The binding site on this bacterial DUF4145 domain-containing protein posed a problem of mixed chemistry. Acidic and basic side chains sat close together across its helices and loops, beside a small nonpolar patch. A binder, in this case a nanobody, had to fit a surface where reaching for one charge could mean approaching its opposite.

Target sequence: MPRALVANTRGYIEKVVDQVNGCYEKGWFDGCAVMMRRLLETLIIECFEKHGIANKIKDTRNGDFLYLSELIGHTLKERAWNLGRNSKRALPILKAVGDQSAHSRRYNAHREDIDKLLPDFRTACQELLYIAGLK

Starting nanobody: QVQLQESGGGLVQAGGSLRLSCAASGITIDTYDLAWYRQTPGKQRERIAIITNFNVALYVDSVKGRFTISRDDAKNTMYLQMNSLIPEDTAVYYCNLYRGSTFKTEEFWGRGTQVTVSS

This is the structural model for those sequences.
């Protein structure tokens, strides 16, 4: 993940990207997948907040943010955001791989699992950053 | 109360096919990832297939091309079609529902169904 893509956005976004890259460089691919999922979740929330519609992704009873599956569902319904076809297809895949790494005690992600996701992850992040008005 | 009930297990000859079903009650499955796990005696339970609420399916290499996971959210049920079965597929098969975020997770398990593949 190019650091320049997120430079001068938000400190916490830059730190998450540093952790994605650090995990990748060290061969910690489960950590990498988990941090990629966290970045995706963070960027989606930023998009909804920027556009003043964060209430769409909150539980009406308690105000908590919904689960990532629901955040992605709402993101895909926002036609005005012009997410590319590859990004729309990639969001559920990126979530599924990150969930597997975060949840399964006996599963270990491999470099190949991350490498096949990286082009679409980069593109999805670029598009979400633009939608959030951070780039 | 949430309950997951597997069905469709049993004894089958090598080369045969089975279709497992998992019916959910007390919850709707439409926002969950659905998975099948299996466990052989003396081994750890392994996740062999997952299908997301966006119908993205992923498989471990040992079942890829032979097993197909699917979901029918209207019937609140998921399936595992198992073709070209081999004795090494003998295990207890469990269904699983999962969803999570940075701050919270939910997970539910079925009771399991036995699949036995004879030579």
């Amino acid at each position: 993940m190019p650091r320049a893509l997120v430079a001068n956005t938000r400190g916490y976004i830059e730190k998450v990207v540093d952790q994605v890259n650090g995990c990748y460089e060290k061969g910690w691919f489960d950590g990498c997948a988990v941090m990629m999922r966290r970045l995706l979740e963070t960027l989606i929330i930023e998009c909804f907040e920027k556009h003043g519609i964060a209430n769409k992704i909150k539980d009406t009873r308690n105000g908590d943010f919904l689960y990532l599956s629901e955040l992605i569902g709402h993101t895909l319904k926002e036609r005005a955001w012009n997410l590319g076809r590859n990004s729309k297809r990639a969001l559920p895949i990126l979530k599924a791989v990150g969930d597997q790494s975060a949840h399964s005690r006996r599963y270990n992600a491999h470099r190949e699992d991350i490498d096949k996701l990286l082009p679409d992850f980069r593109t999805a992040c670029q598009e979400l950053l633009y939608i959030a008005g951070l780039k | 109360q949430v309950q997951l009930q597997e069905s469709g297990g049993g004894l089958v000859q090598a080369g045969g096919s089975l279709r497992l079903s998992c019916a959910a009650s007390g919850i709707t499955i439409d926002t969950y990832d659905l998975a099948w796990y299996r466990q052989t005696p003396g081994k750890q339970r392994e996740r062999i297939a997952i299908i997301t609420n966006f119908n993205v399916a992923l498989y471990v290499d040992s079942v890829k091309g032979r097993f197909t996971i699917s979901r029918d959210d209207a019937k609140n049920t998921m399936y595992l079609q198992m073709n070209s079965l081999i004795p090494e597929d003998t295990a207890v098969y469990y269904c699983n529902l999962y969803r999570g975020s940075t701050f919270k997770t939910e997970e539910f398990w079925g009771r399991g169904t036995q699949v036995t593949v004879s030579s």

All structures and effects on binding described here were computed, not measured. Residues are numbered sequentially along each chain, without an antibody numbering scheme. Each candidate was made from the incumbent, the best design up to that point.

## Candidate 1: positions 53 and 105

Asn53→Asp in the binder's CDR2 loop, together with Thr105→Phe in CDR3, was predicted to impair binding. Both original residues lay at the fringe of the interface, Asn53 grazing the target's Ser69 and Thr105 its Tyr67. The candidate could not be placed reliably on the target, and such faint contacts did not explain the loss. The starting design remained the incumbent.

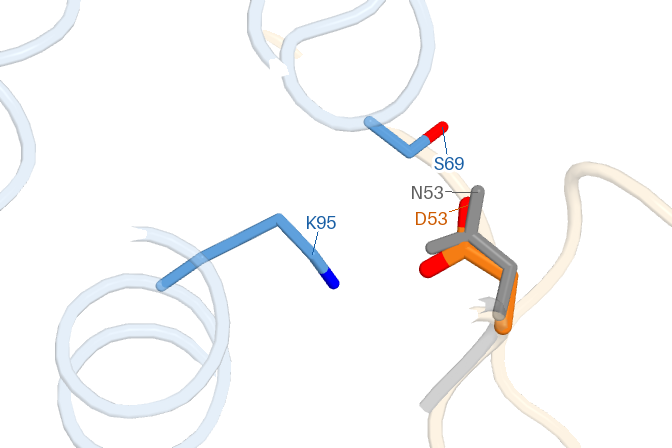
Asn53→Asp near the target's Ser69 and Lys95, with the old side chain in gray, the new one in orange and target residues in blue. Dashes in these pictures mark polar contacts in a single prediction; only those that persist from model to model count as bonds in the text.

## Candidate 2: positions 99 and 102

With Arg99→Trp and Thr102→Glu, both in CDR3, predicted affinity fell sharply. The binder's Arg99 had rested against the target's Tyr67 and formed a salt bridge to its Glu70, while Thr102 had hydrogen-bonded to the target's Glu41 through both backbone and side chain. No dependable structure emerged. Tryptophan cannot form a salt bridge, which offered one plausible cause, but this discarded pair could not separate the two changes.

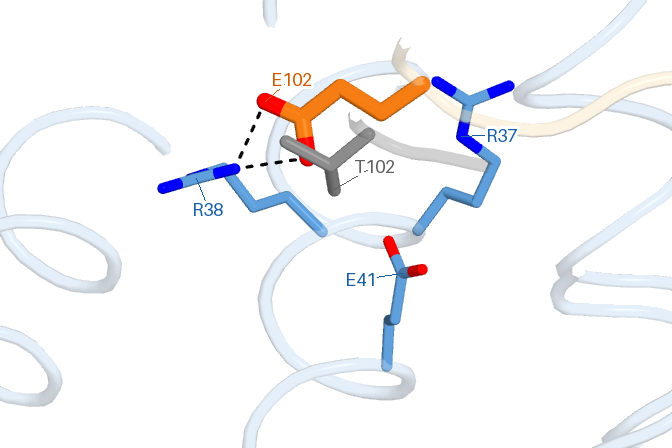
Thr102→Glu beside the target's Arg37, Arg38 and Glu41.

## Candidate 3: positions 98 and 105

The CDR3 changes Tyr98→Ser and Thr105→Ile were disfavored by the calculation and dropped. The binder's Tyr98 had lain against the target's Asp99 and His103, whereas Thr105 had hardly reached the target. The new binding geometry was uncertain, though serine was probably too small to cover the same surface as tyrosine.

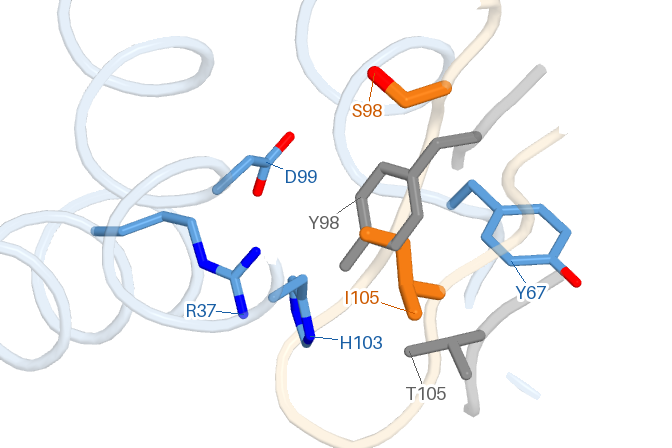
Tyr98→Ser and Thr105→Ile with the target's Arg37, Tyr67, Asp99 and His103.

## Candidate 4: positions 98 and 106

Combining Tyr98→Phe with Glu106→Lys in CDR3 decreased predicted affinity, so the incumbent stayed. Phenylalanine kept the ring but lacked a hydroxyl for the polar surroundings of the target's Asp99 and His103. Lysine reversed the charge of a residue that had only brushed the target's Tyr67. Without a trustworthy model of the complex, either change could have been responsible.

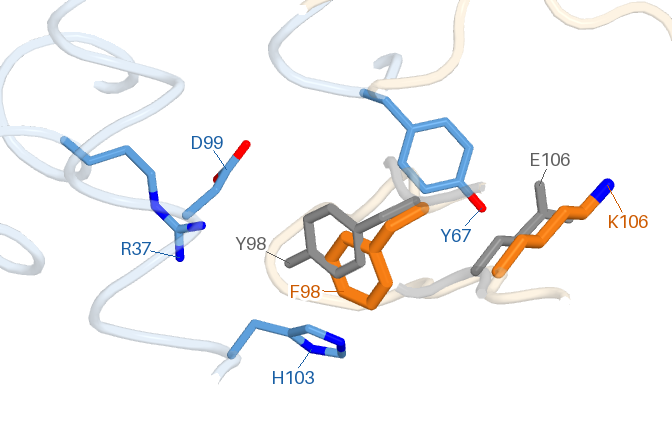
Tyr98→Phe and Glu106→Lys, overlaid on the earlier design's pose, with the target's Arg37, Tyr67, Asp99 and His103.

## Candidate 5: positions 56 and 100

Val56→Ile in CDR2 came with Gly100→Glu in CDR3, and predicted affinity rose. Valine had touched the target's Ile93, and the larger isoleucine extended that nonpolar contact to Pro92 and Ala96. The binder's Glu100 preserved glycine's backbone hydrogen bond to the target's Leu68, adding a salt bridge to its Arg37 and both packing and a hydrogen bond with its His103.

In the binder's framework, Glu46 gained a salt bridge to the target's Arg106, and Gln44 left that arginine to hydrogen-bond with neighboring Arg105. Together the gains apparently outweighed some lost packing and the new glutamate's closeness to the target's acidic Asp99. Neither change could take sole credit, and both passed into the new incumbent.

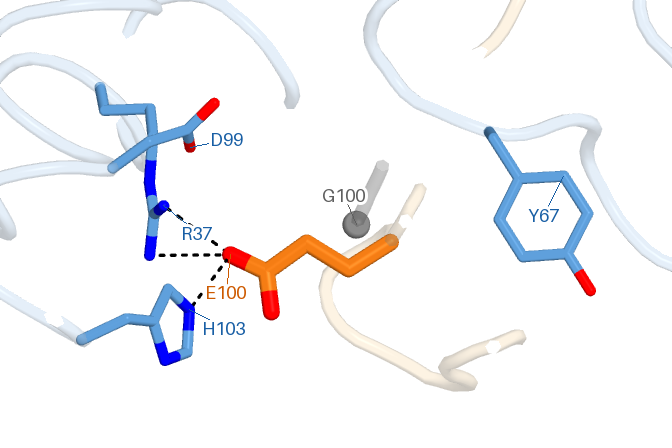
Gly100→Glu among the target's Arg37, Tyr67, Asp99 and His103.

## Candidate 6: positions 53 and 103

Asn53→Ser in CDR2 plus Phe103→Ala in CDR3 was predicted to diminish binding greatly, and neither was kept. The binder's Asn53 had only skimmed the target's Ser69, and Phe103 had made no consistent contact. With no reliable new structure, the contacts left the result unexplained, although either residue might have helped shape its loop.

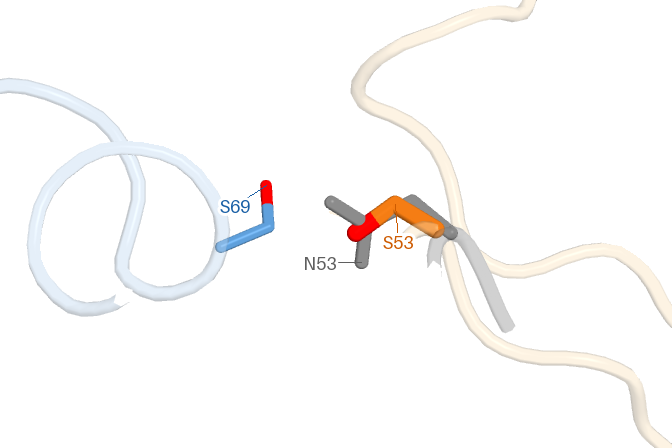
Asn53→Ser next to the target's Ser69.

## Candidate 7: position 99

On its own, Arg99→Asn in CDR3 caused a large fall in predicted affinity and was set aside. The candidate's placement was unresolved, but asparagine is short and neutral, a poor substitute for a side chain that had stretched along the target's Tyr67 and paired with its Glu70. This suggested that arginine's reach, charge or both mattered.

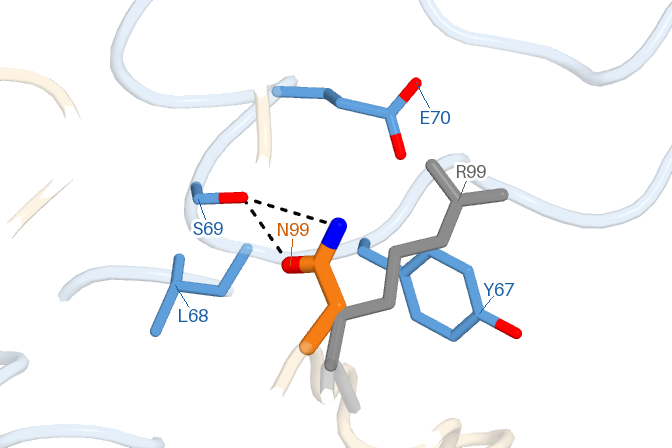
Arg99→Asn with the target's Tyr67, Leu68, Ser69 and Glu70.

## Candidate 8: position 31

The single CDR1 change Thr31→Ile was strongly favored by the calculation and joined the incumbent. Threonine had made a backbone hydrogen bond to the target's Ser69 and leaned on its Glu70, yet the nonpolar isoleucine merely grazed Ser69.

Farther away, the binder's Glu46 and Arg47 gained packing against the target's Arg106 and His103, respectively. The binder's Tyr98 lost its hold on that histidine, and its Lys43 approached the like charge of the target's Arg106. A shift in how the nanobody sat may have helped, but the local contacts did not account for so large a gain.

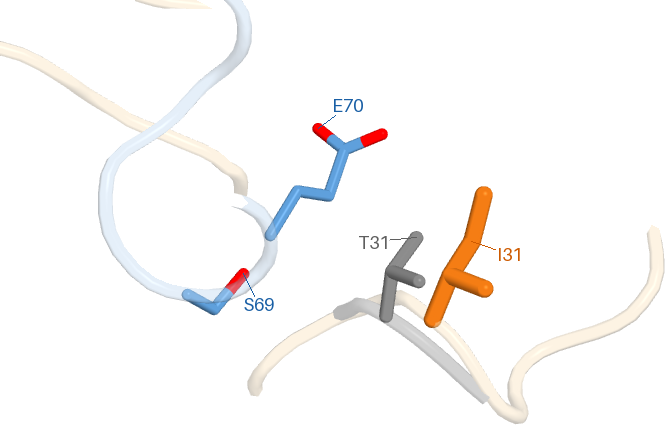
Thr31→Ile near the target's Ser69 and Glu70.

## Candidate 9: positions 54 and 99

After Phe54→Tyr in CDR2 and Arg99→Tyr in CDR3, predicted affinity decreased steeply, leaving the incumbent in place. The binder's Phe54 had nestled among the target's Ser69, Ile72, Gly73 and Pro92, a largely nonpolar patch where a hydroxyl might fit poorly. No clear binding mode was found, and losing arginine's salt bridge to the target's Glu70 could have been enough by itself.

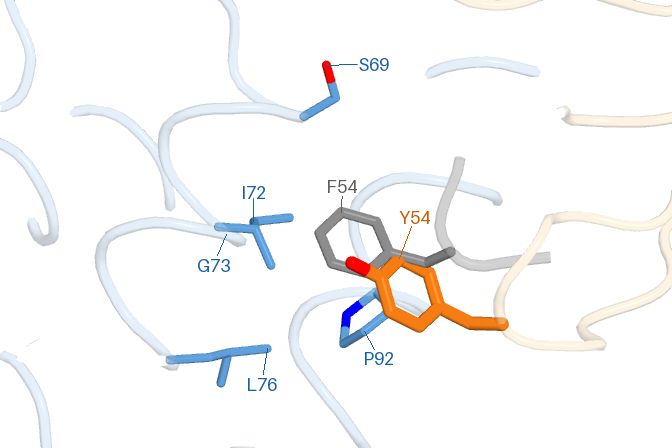
Phe54→Tyr with the target's Ser69, Ile72, Gly73, Leu76 and Pro92.

## Candidate 10: positions 56 and 98

Ile56→Arg in CDR2 and Tyr98→Leu in CDR3 were together predicted to impair binding severely. In the incumbent, Ile56 covered the target's Pro92 and Ala96, while Tyr98 touched and hydrogen-bonded to the target's Asp99. The modelled complex was unreliable, but putting a charge on a nonpolar surface and removing a hydrogen-bonding ring were both plausible costs. Both changes were dropped.

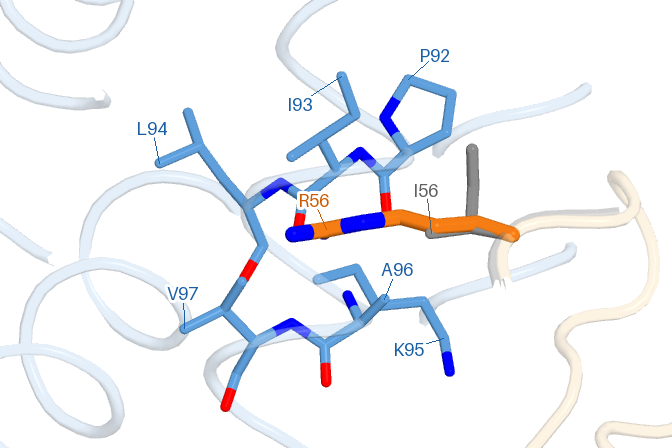
Ile56→Arg, overlaid on the earlier design's pose, along the target's stretch from Pro92 to Val97.

## Candidate 11: positions 54 and 99

Pairing Phe54→Thr with Arg99→Asn was heavily disfavored by the calculation, and the incumbent held. Threonine offered much less surface to the target's Ile72 and Pro92, though where this candidate would sit was unclear. Because the asparagine change had already been costly alone, the result said little about position 54.

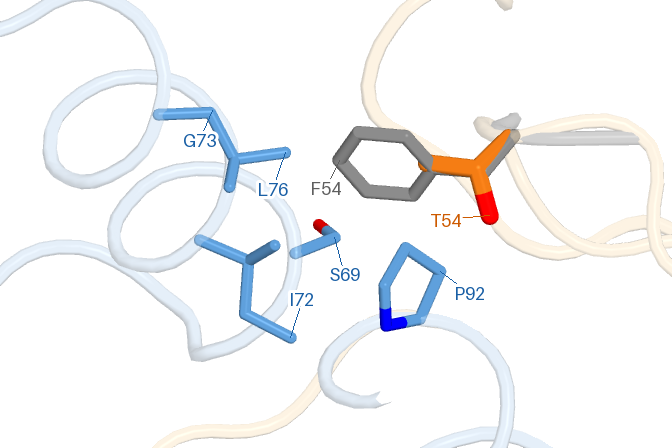
Phe54→Thr beside the target's Ser69, Ile72, Gly73, Leu76 and Pro92.

## Candidate 12: positions 58 and 102

Leu58→Val in CDR2 with Thr102→Glu in CDR3 was predicted to boost binding, giving a new incumbent. The smaller valine kept contact with the target's Ala96 and Gln100 but let go of Val97. The binder's Glu102 gave up threonine's side-chain hydrogen bond to the target's Glu41, retained the backbone one, and formed a salt bridge with the target's Arg38 while packing against both residues.

That bridge may have outweighed repulsion from Glu41, although valine's share was unknown. Glutamate's acceptance here also pointed to Arg99→Trp as the likelier problem in candidate 2, with the caveat that the surrounding design had changed.

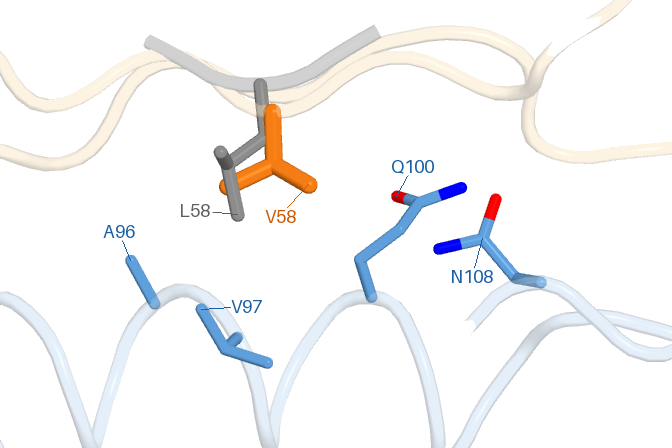
Leu58→Val near the target's Ala96, Val97, Gln100 and Asn108.

## Candidate 13: position 53

With only Asn53→Gln in CDR2, predicted affinity fell a long way, and the change was discarded. Glutamine added just a methylene group to a residue that had scarcely met the target's Ser69, yet no convincing complex resulted. The contacts offered no explanation. Since aspartate and serine had also appeared here in disfavored candidates, asparagine may have supported the loop conformation that presented the binder's Phe54.

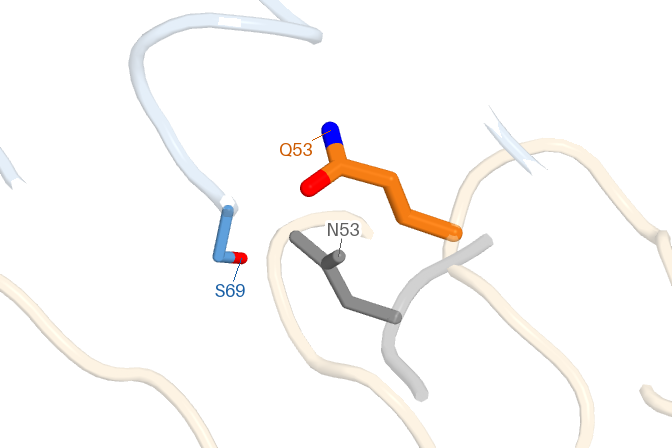
Asn53→Gln beside the target's Ser69.

## Candidate 14: positions 99 and 101

The CDR3 pair Arg99→Leu and Ser101→Lys greatly decreased predicted affinity and was not retained. Leucine still lay against the target's Tyr67, but the salt bridge to its Glu70 was gone. Where serine had made only glancing contacts, lysine formed a salt bridge with the target's Asp64, hydrogen-bonded to the backbone of its Phe65 and rested on its Tyr67.

Meanwhile, the binder's Lys104 lost its own hydrogen bond to that backbone, and its Glu102 stopped packing against the target's Glu41. In light of candidate 7, the likeliest reading was that the new contacts could not repay the loss of arginine.

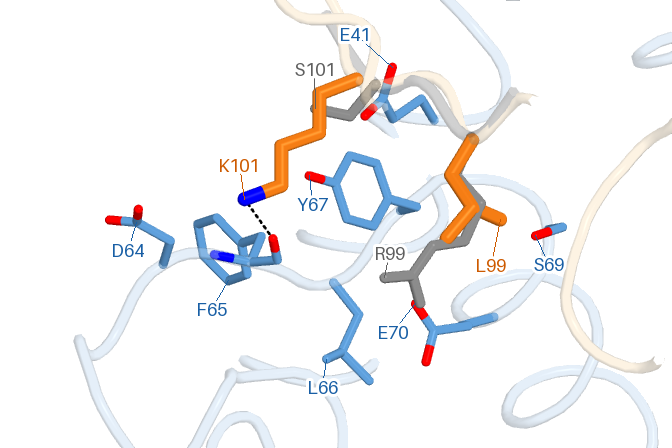
Ser101→Lys and Arg99→Leu with target residues including Glu41, Asp64, Phe65, Tyr67 and Glu70.

## Candidate 15: positions 33 and 54

Asp33→Ser in CDR1 alongside Phe54→Leu in CDR2 was predicted to diminish binding drastically, so the incumbent stood. The binder's Asp33 had formed a salt bridge with the target's Lys95, despite lying near its Asp99. Serine removed both attraction and repulsion, while leucine lacked the flat ring that had met the target's Ser69, Ile72 and Pro92. The new arrangement was uncertain, and either change could have contributed.

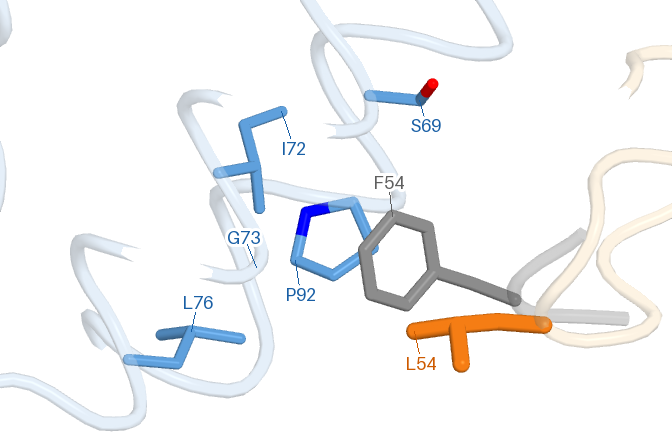
Phe54→Leu, overlaid on the earlier design's pose, with the target's Ser69, Ile72, Gly73, Leu76 and Pro92.

## What the predictions favored

Candidate 12 was the best design overall, with predicted affinity far above the start and a confidently modelled interface. It carried Thr31→Ile, Val56→Ile, Leu58→Val, Gly100→Glu and Thr102→Glu.

Final nanobody: QVQLQESGGGLVQAGGSLRLSCAASGITIDIYDLAWYRQTPGKQRERIAIITNFNIAVYVDSVKGRFTISRDDAKNTMYLQMNSLIPEDTAVYYCNLYRESEFKTEEFWGRGTQVTVSS

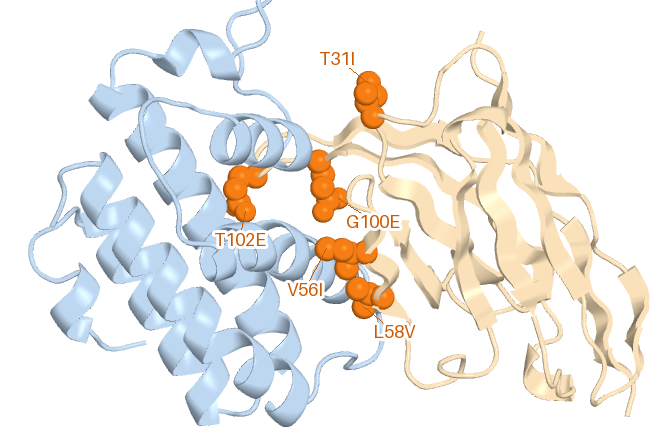
The whole final complex, with the target in pale blue, the binder in pale orange and side chains that differ from the start as orange spheres.

The predictions favored a binder that answered the target's charges individually. The clearest case was Arg99, lying along the target's Tyr67 and paired with its Glu70: every candidate that replaced it fared far worse. Acidic side chains at binder positions 33, 100 and 102 met the target's Lys95, Arg37 and Arg38, respectively, and were tolerated near other acids, though none was tested alone.

Around the target's Ile72, Pro92, Ile93 and Ala96, the favored surface was nonpolar, built from the binder's aromatic Phe54 and branched Ile56 and Val58. The binder's Tyr98 supplied a ring and a hydrogen bond to the target's Asp99. Those preferences rested on paired changes, whereas single changes supported isoleucine over threonine at 31 and asparagine over glutamine at 53.

The calculations argued against removing Arg99 and, more tentatively, against replacing Asp33, Phe54 or Tyr98 or putting a charge at position 56. They also warned against treating a residue such as the binder's Asn53 as free to change simply because it hardly touched the target.